# Fitting an antibody to a Rhodococcus DUF2757 protein

An aspartate on a short loop sits at the heart of this site, with a second aspartate beside it and helices on either side. The target is a DUF2757 family protein from Rhodococcus, or possibly one domain of it, and the binder is an antibody Fv. Nothing here is measured: every structure and every effect on binding comes from a computer prediction.

Target sequence: MSDNSYKLCHRCATAITNDDYSAFDFDNAEKAKEKAIDFVEKAGLIVIDVDETELRGSCDACGEDFDGPGHTAEPQ

Starting design: VH: QVQLVQSGAEVKKPGASVKVSCKASGYTFTDYTLNWVRQAPGQGLEWMGDIFFFLDMIQYDKKFQGRVTMTRDTSISTAYMELSRLRSDDTAVYYCARGGYASPLRGHEAVWGQGTTVTVSS VL: DIQMTQSPSFLSASVGDRVTITCRASQGVSKNVAWYQQKPEKAPKRLIYAASILASGVPSRFSGSGSGTEFTLTISSLQPEDFATYYCQQSYSPPKTFGQGTKLEIK

Structure prediction before any mutation:
């Protein structure tokens, strides 16, 4: 079990991969957006697994709970 | 080799429509957001809209409201941008662009198509 | 809409010079700013994203800084291949607006 892996929801993984946070505006999710941006600033360069996996819990970037497809990521 | 290859130049009259294609290769087409950006002669870059394939979301700049349609055919890894009711000030180079996290390990680089020149003249 | 205002619009400089280009957002955009380089008749290339992170394959003489409303692109020692037009872009909130551009010319 890796202590350094992150769990990211689809929205955060997509936003970080594309450097595009407009999906948060579409969802009216300003607090989640701010948390995701802060996460990227603090985490630095990360490697996101583009393959989906079934995940459960809080998104490490935006803090929102999810249960379903998401992405793992690791510090570089 | 991540590439975006666009359709060829077009000459149109005012009031017509144009449909520009953007074919992706070297990556999984549906994993990334695709943007459309245009540039009028001697002018700066202008964002038109994007497609979040993964989230099934499409957004347009409201200045193109009612005139732009962005579509895709995932079976051939191709996106389309259609602009209707063309005016002379729509004369521009139209680019498709994939965003990306700048990491050499996974090919997450930003990639732009070569551009498609659309000329609208009477 | 968030406006991005670049300064200067034109800059004349010599090889070896240190060059600074600024971009000001009309509202806070956090660190969600990218910088692009465009040469005539070519598509733009991304140099910097997230205000300060250098894109892959971009020379280390390029650097970016800023947060909120004020952003800078710096070229520490200008090379002949750096003469181009430079754009900032915010990706914080749609429309993802570009600055008007800064044309960097050889003196």
């Amino acid at each position: 079990m890796s202590d350094n892996s992150y769990k990211l929801c689809h929205r955060c993984a997509t936003a970080i991969t594309n450097d595009d946070y407009s999906a948060f505006d579409f969802d009216n999710a300003e607090k989640a957006k701010e948390k995701a941006i802060d996460f990227v600033e603090k985490a630095g360069l990360i490697v996101i697994d583009v393959d989906e996996t079934e995940l459960r819990g809080s998104c490490d970037a935006c803090g929102e709970d999810f249960d379903g497809p998401g992405h793992t990521a690791e510090p570089q | 080799q991540v590439q975006l290859v666009q359709s060829g130049a077009e000459v149109k009259k005012p009031g017509a429509s144009v449909k520009v294609s953007c074919k992706a290769s070297g990556y999984t087409f549906t994993d990334y957001t695709l943007n459309w950006v245009r540039q009028a002669p001697g002018q700066g870059l202008e964002w038109m809209g994007d497609i979040f394939f993964f989230l099934d979301m499409i957004q347009y700049d409201k200045k193109f409201q009612g005139r732009v349609t962005m579509t895709r055919d995932t079976s051939i890894s191709t996106a389309y941008m259609e602009l209707s009711r063309l005016r002379s000030d729509d004369t521009a180079v139209y680019y498709c662009a994939r965003g990306g996290y700048a990491s050499p390990l996974r090919g997450h680089e930003a990639v732009w198509g070569q551009g498609t020149t659309v000329t609208v003249s009477s | 809409d968030i406006q991005m205002t670049q300064s200067p619009s034109f800059l004349s400089a010599s090889v070896g010079d240190r060059v600074t280009i600024t971009c000001r957002a009309s509202q806070g955009v956090s660190k969600n700013v990218a910088w692009y380089q465009q040469k005539p008749e070519k598509a733009p290339k991304r140099l910097i994203y997230a205000a300060s992170i250098l894109a892959s394959g971009v020379p280390s003489r390029f650097s970016g800084s800023g947060s909120g409303t004020e952003f800078t692109l710096t070229i520490s020692s200008l090379q002949p291949e750096d003469f181009a037009t430079y754009y900032c872009q915010q990706s914080y909130s749609p429309p993802k607006t570009f600055g008007q551009g800064t044309k960097l010319e050889i003196k």

Numbering runs sequentially along each chain, without an antibody numbering scheme. Binder residues carry VH or VL, and all others belong to the target. Each variant is built on and compared with the reference, the best design so far.

## 1. VH T33N and VH F52Q

VH T33 rests against N18 and forms a backbone hydrogen bond with it, while VH F52 lies on the central aspartate, D20. Is combining VH T33N with VH F52Q harmful or helpful? Very helpful, by the prediction, and this variant becomes the reference.

VH N33 keeps the N18 contacts, VH Q52 hydrogen-bonds to D20, and the binder shifts. Removing a bulky, nonpolar ring from beside a carboxylate plausibly helps, though neither change is tested alone.

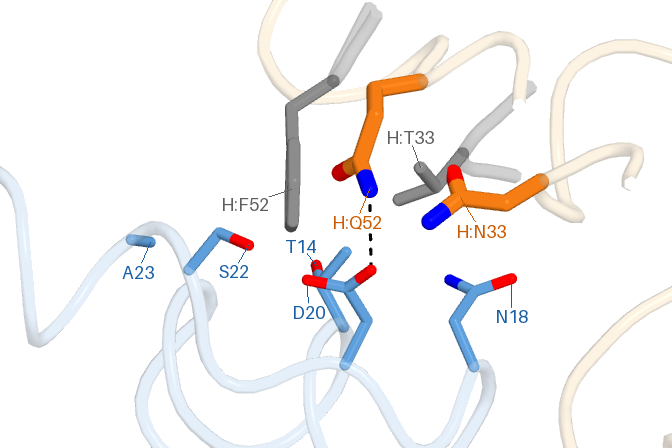
VH T33N and VH F52Q near target N18, D20 and S22, with old side chains gray, new ones orange and target residues blue. Here and below, any dashes link polar atoms that lie close in one sampled model; the discussion ignores those that don't recur across predictions.

## 2. VH Q52I and VH P104A

VH Q52 bonds to D20, and VH P104 sits against I48 and V50. Do VH Q52I and VH P104A strengthen predicted binding? No, it stays about the same, and the reference stands.

Both new side chains only graze the target, while VH F54 gains contact with R11. The hydrogen bond to D20 therefore seems dispensable.

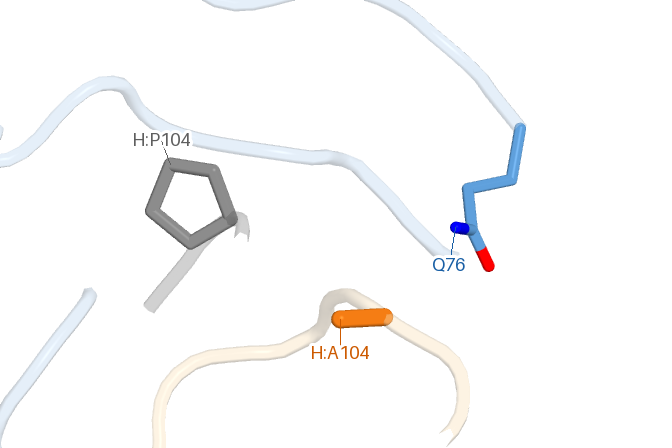
VH P104A near target Q76, with the old binder overlaid on the new pose.

## 3. VH Q52A, VH P104A and VL N32Y

Alongside those same VH contacts, VL N32 hydrogen-bonds to D19 and touches I37. With VH Q52A, VH P104A and VL N32Y, does the binder become less sticky in the model? Yes, less sticky, so none is kept.

VL Y32 lies against Y21 and I37, but the alanines make little contact, and the binder shifts. Trimming both VH side chains may cost too much, although the three effects cannot be separated.

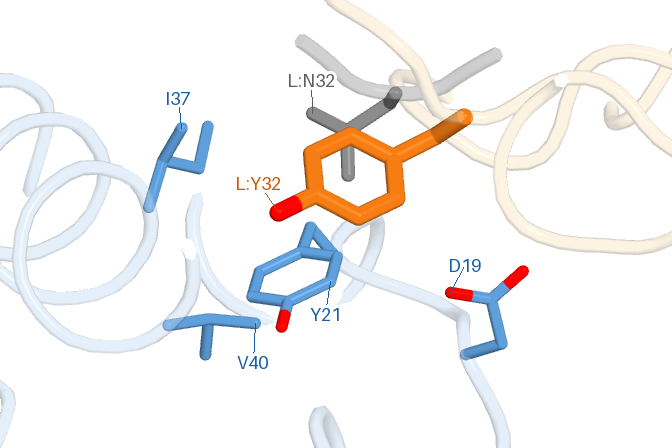
VL N32Y among target D19, Y21, I37 and V40.

## 4. VH H108F and VL N32W

VH H108 hydrogen-bonds to Q76, as VL N32 does to D19. What are VH H108F and VL N32W likely to do to binding? Diminish it, the model predicts, and the reference holds.

VL W32 spreads over D19, Y21, I37 and V40, while VH F108 finds no lasting partner and the pose moves. The broader packing may not repay the lost polar contacts.

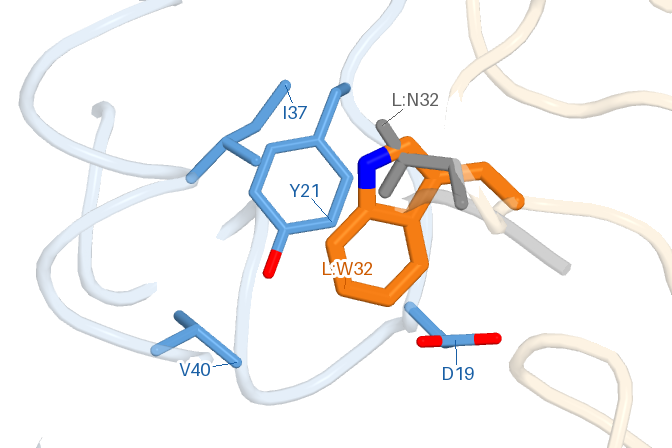
VL N32W among target D19, Y21, I37 and V40.

## 5. VH P104I and VL Y92E

VH P104 touches I48 and V50. VL Y92, in CDR-L3, lies along K33 and I37 and hydrogen-bonds to E30, K33 and E34. Do VH P104I and VL Y92E weaken the predicted interaction? Yes, severely, and both are dropped.

The model cannot place this binder reliably. One suspect is the glutamate, which removes an aromatic ring and brings negative charge toward E30 and E34.

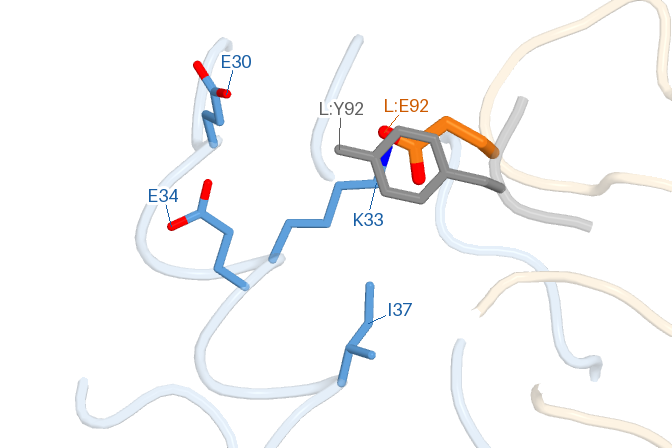
VL Y92E beside target E30, K33, E34 and I37.

## 6. VH N33D and VH Q59G

VH N33 holds N18, while VH Q59 only brushes D20 and S22. Do VH N33D and VH Q59G leave computed binding unchanged? No, it drops sharply, and the reference stays.

No dependable arrangement emerges. The new aspartate may be repelled by the acidic loop, and glycine may loosen CDR-H2.

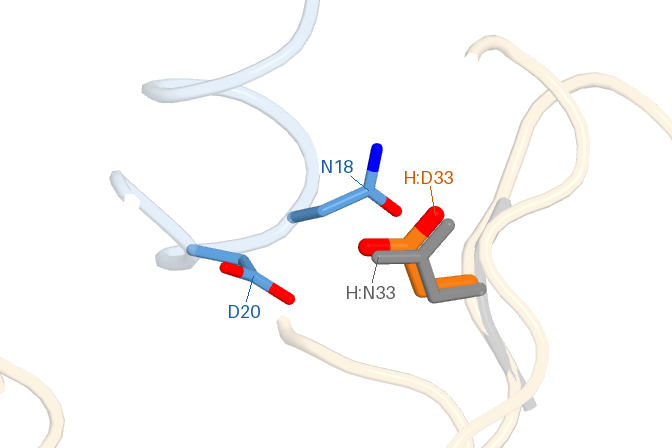
VH N33D near target N18 and D20.

## 7. VL S30K and VL L54I

VL S30 hydrogen-bonds to E34 and touches I37, and VL L54 just reaches L45. Are VL S30K and VL L54I harmful or helpful? Harmful, by the prediction, so neither carries forward.

VL K30 forms a salt bridge with E34, but VL Y92 loses its bond to that residue, and VL I54 remains peripheral. The lysine may simply displace an existing partner.

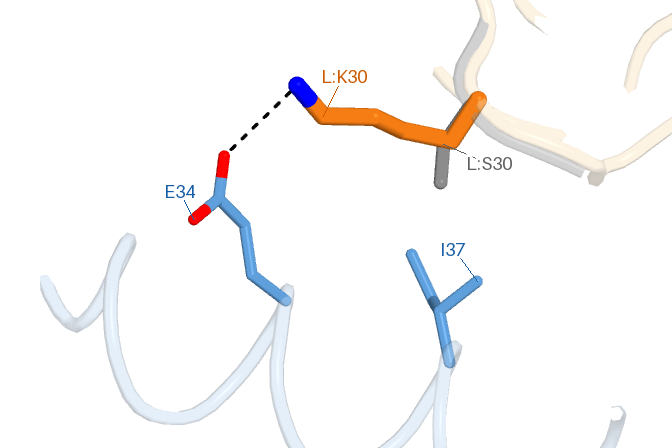
VL S30K beside target E34 and I37.

## 8. VH F54M and VL N32Y

VH F54 rests on H10, T14 and A23, and VL N32 meets D19 and I37. Do VH F54M and VL N32Y strengthen predicted binding? Yes, and this variant becomes the reference.

The binder shifts, bringing VH M54 onto V50 and H71, VH L55 onto H10 and R11, and VL Y32 onto Y21 and I37. VH N33 gains a hydrogen bond to N18 as VH Q52 loses its bond to D20. The flexible methionine may suit this pose. The same tyrosine appears in variant 3, so it does not ensure a gain.

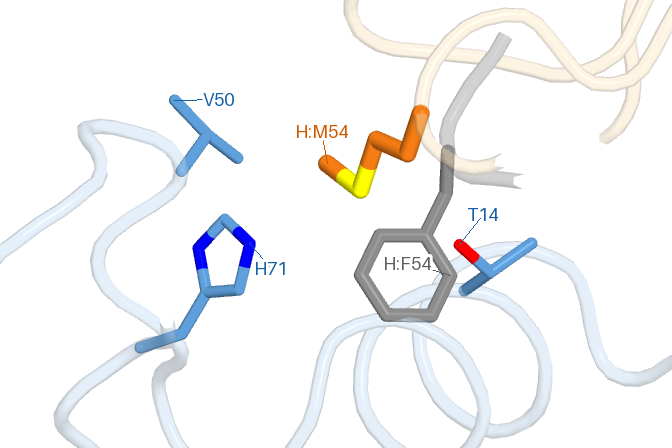
VH F54M near target T14, V50 and H71, with the old binder overlaid on the new pose.

## 9. VH Q52V and VL K96L

VH Q52 now only skims the target, while VL K96 touches S22 and forms a salt bridge with D20. With VH Q52V and VL K96L, is the binder predicted to become less sticky? Yes, far less, and the reference is kept.

The model finds no trustworthy pose. Since VH position 52 appears to tolerate isoleucine in variant 2, the lost salt bridge is the likelier cause, especially with the negative VH D50 also close to D20.

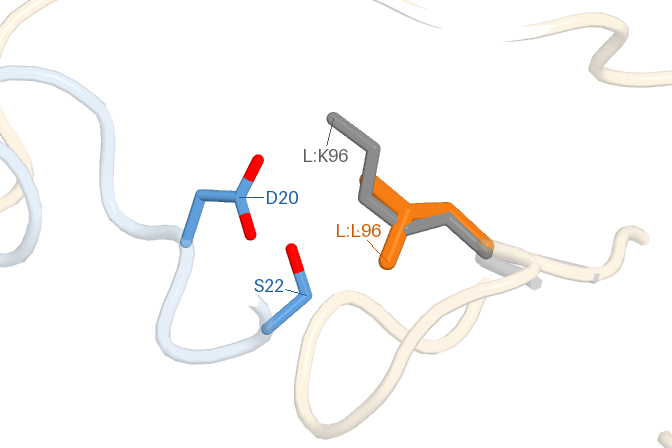
VL K96L near target D20 and S22, with the variant overlaid on the earlier pose.

## 10. VH P104Q and VL K31N

VH P104 now leans on Q76, and VL K31 lightly touches E41. What are VH P104Q and VL K31N likely to do to binding? The model expects them to diminish it, so both are set aside.

VH Q104 grazes I46, and VL N31 has no steady partner. Losing proline's rigidity or a positive charge near E41 could matter, but these faint contacts settle little.

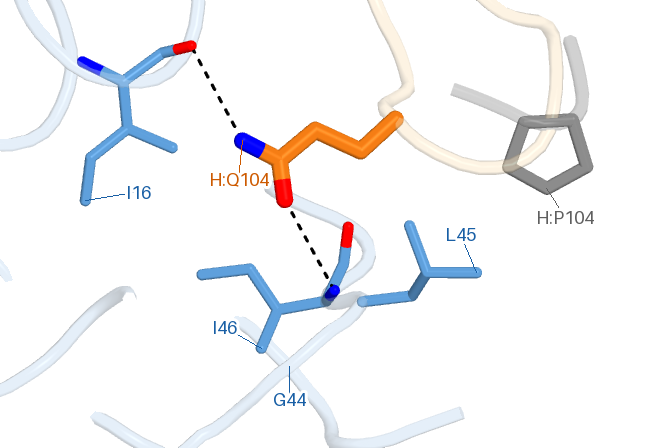
VH P104Q near target I16, G44, L45 and I46, with the old binder overlaid on the new pose.

## 11. VH D31P and VH Y32K

In CDR-H1, VH D31 touches V50 and VH Y32 covers T17. Do VH D31P and VH Y32K weaken the modelled interaction? Yes, greatly, and the reference remains.

The binder's placement becomes too uncertain to read contacts from. Proline may distort the loop that presents VH N33, and lysine may replace the ring on T17 poorly.

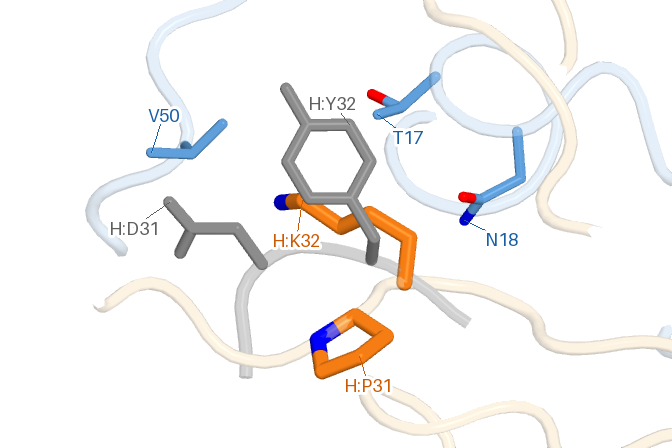
VH D31P and VH Y32K near target T17, N18 and V50.

## 12. VH P104Y and VL Y32T

VH P104 contacts Q76, and VL Y32 lies against Y21 and I37. Do VH P104Y and VL Y32T leave predicted binding unchanged? Yes, essentially, so the reference stands.

VH Y104 meets V47, and VL T32 still reaches Y21 and I37. Nearby, VL K31 gains a salt bridge to E41 and VL Y92 a hydrogen bond to E34. A ring at VL position 32 seems optional, at least in this combination.

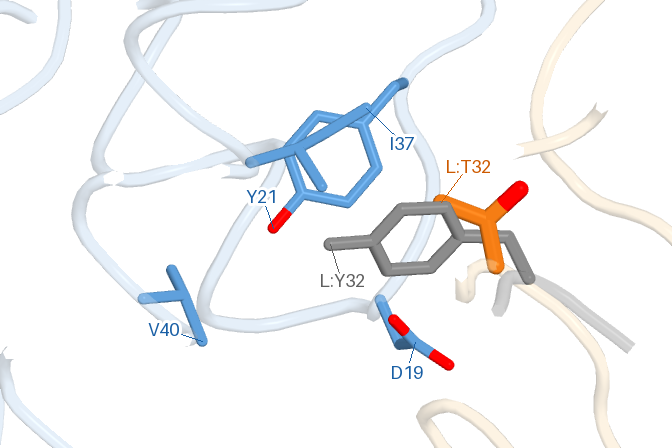
VL Y32T among target D19, Y21, I37 and V40.

## 13. VH Q59K and VL S93D

VH Q59 hydrogen-bonds to S22, and VL S93 to D25. Are VH Q59K and VL S93D harmful or helpful? Very harmful, the prediction says, and neither is kept.

The complex has no convincing geometry. Replacing a hydroxyl with a carboxylate beside D25 probably turns attraction into repulsion, though the lysine may contribute.

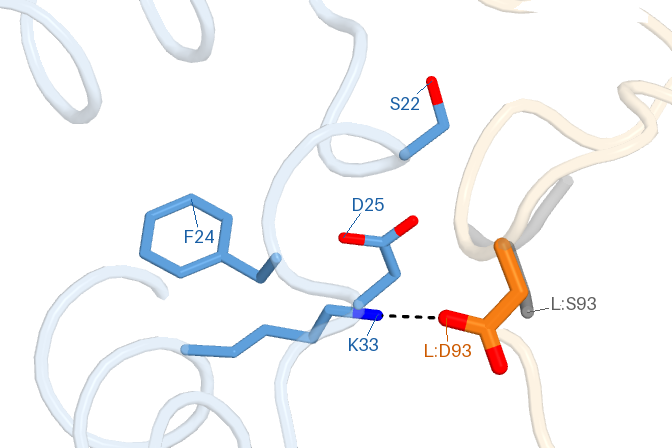
VL S93D near target S22, F24, D25 and K33.

## 14. VL S30I, VL Y49F and VL S93P

VL S30 brushes I37, the framework residue VL Y49 brushes D19, and VL S93 bonds to D25. Do VL S30I, VL Y49F and VL S93P strengthen computed binding? No, it gets weaker, and the reference holds.

VL F49 still grazes D19, but VL I30 and VL P93 have no stable contacts. The pose shifts, and VH N33 loses a bond to N18. Proline's inability to donate a hydrogen bond to D25 may explain part of the loss.

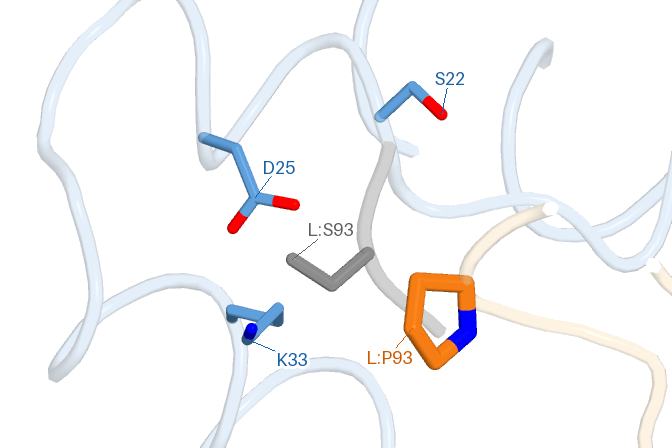
VL S93P near target S22, D25 and K33.

## 15. VH Y101Q, VH S103T and VL P94S

VH Y101 lies on T17 and I48 and bonds to the I48 backbone. VH S103 grazes V47, and VL P94 touches S22 and D25. With VH Y101Q, VH S103T and VL P94S, does the modelled binder become less sticky? No, it becomes stickier, and this variant takes over as the reference.

VH Q101 hydrogen-bonds to the I16 backbone and VL S94 offers a backbone hydrogen bond to D25, while VH T103 makes no steady contact. Replacing proline frees a backbone NH, which plausibly suits D25, but the credit cannot be divided.

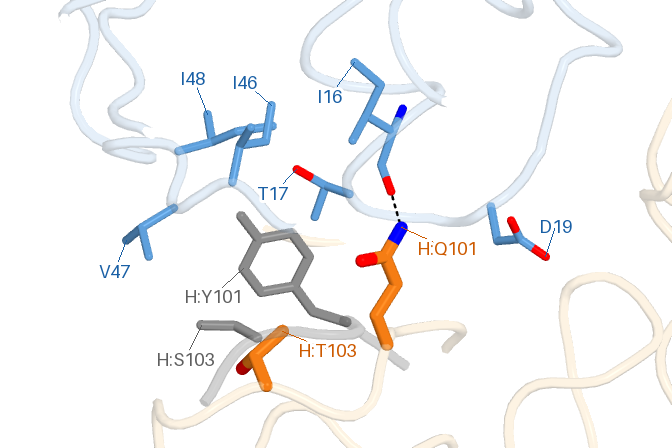
VH Y101Q and VH S103T near target I16, T17, V47 and I48.

## 16. VL Y49N and VL S91F

VL Y49 just reaches D19, while VL S91 nestles against D20 and hydrogen-bonds to the backbones of D19 and Y21. What are VL Y49N and VL S91F likely to do to binding? Diminish it greatly, by the prediction, so both are discarded.

VL N49 bonds to D19 and VL F91 presses on it, but the serine's bonds vanish, as do those from VL A50 to D19 and VL S93 to D25. The ring is probably too bulky for this polar spot.

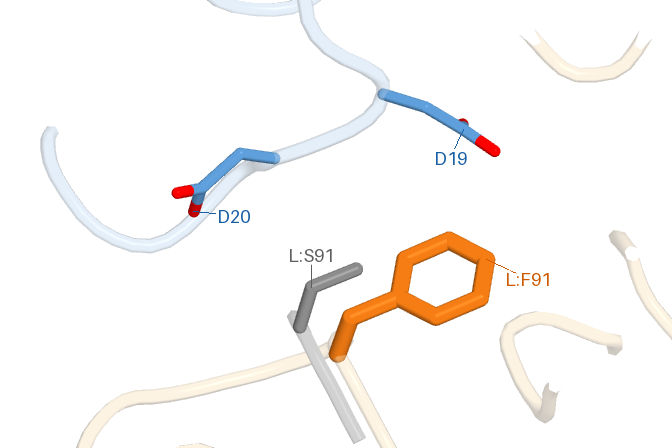
VL S91F beside target D19 and D20.

## 17. VL A50Y and VL S93I

VL A50 makes a backbone hydrogen bond to D19, and VL S93 bonds to D25. Do VL A50Y and VL S93I weaken the predicted interaction? Yes, and the reference stays.

VL Y50 keeps its bond and adds contact with V40. VL I93 touches D25 without bonding, and VL S94 loses its D25 bond too. Setting a nonpolar group against that carboxylate is the likely cost.

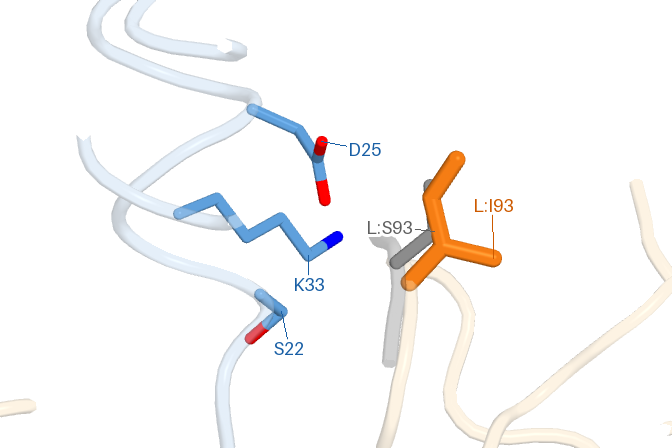
VL S93I near target S22, D25 and K33.

## What this target wants

Variant 15 is the best overall, predicted to be far better than the start, with moderate confidence in its interface. It carries VH T33N, VH F52Q, VH F54M, VH Y101Q, VH S103T, VL N32Y and VL P94S.

Final design: VH: QVQLVQSGAEVKKPGASVKVSCKASGYTFTDYNLNWVRQAPGQGLEWMGDIQFMLDMIQYDKKFQGRVTMTRDTSISTAYMELSRLRSDDTAVYYCARGGQATPLRGHEAVWGQGTTVTVSS VL: DIQMTQSPSFLSASVGDRVTITCRASQGVSKYVAWYQQKPEKAPKRLIYAASILASGVPSRFSGSGSGTEFTLTISSLQPEDFATYYCQQSYSSPKTFGQGTKLEIK

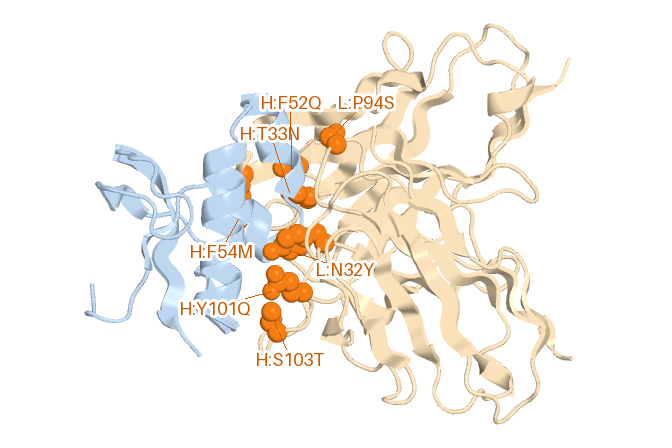
The whole final complex, with the target pale blue, the binder pale orange and side chains that differ from the start as orange spheres.

Because the changes come in groups, lessons about single positions are inferences. At the acidic centre, the predictions favor a positive charge at VL 96 for D20, a small polar residue at VL 91 for the backbone of D19 and Y21, and hydrogen-bond donors at VL 93 and VL 94 for D25. Neutral amides suit VH 33, VH 59 and VH 101, which face N18, S22 and the I16 backbone.

Around that centre they favor packing: VL Y92 on K33 and I37, VH Y32 on T17, VH M54 on V50 and H71, and tyrosine or threonine at VL 32 on Y21 and I37. They disfavor new negative charges near the target's carboxylates, bulky rings at VH 52 or VL 91, and nonpolar replacements for VL K96 or VL S93.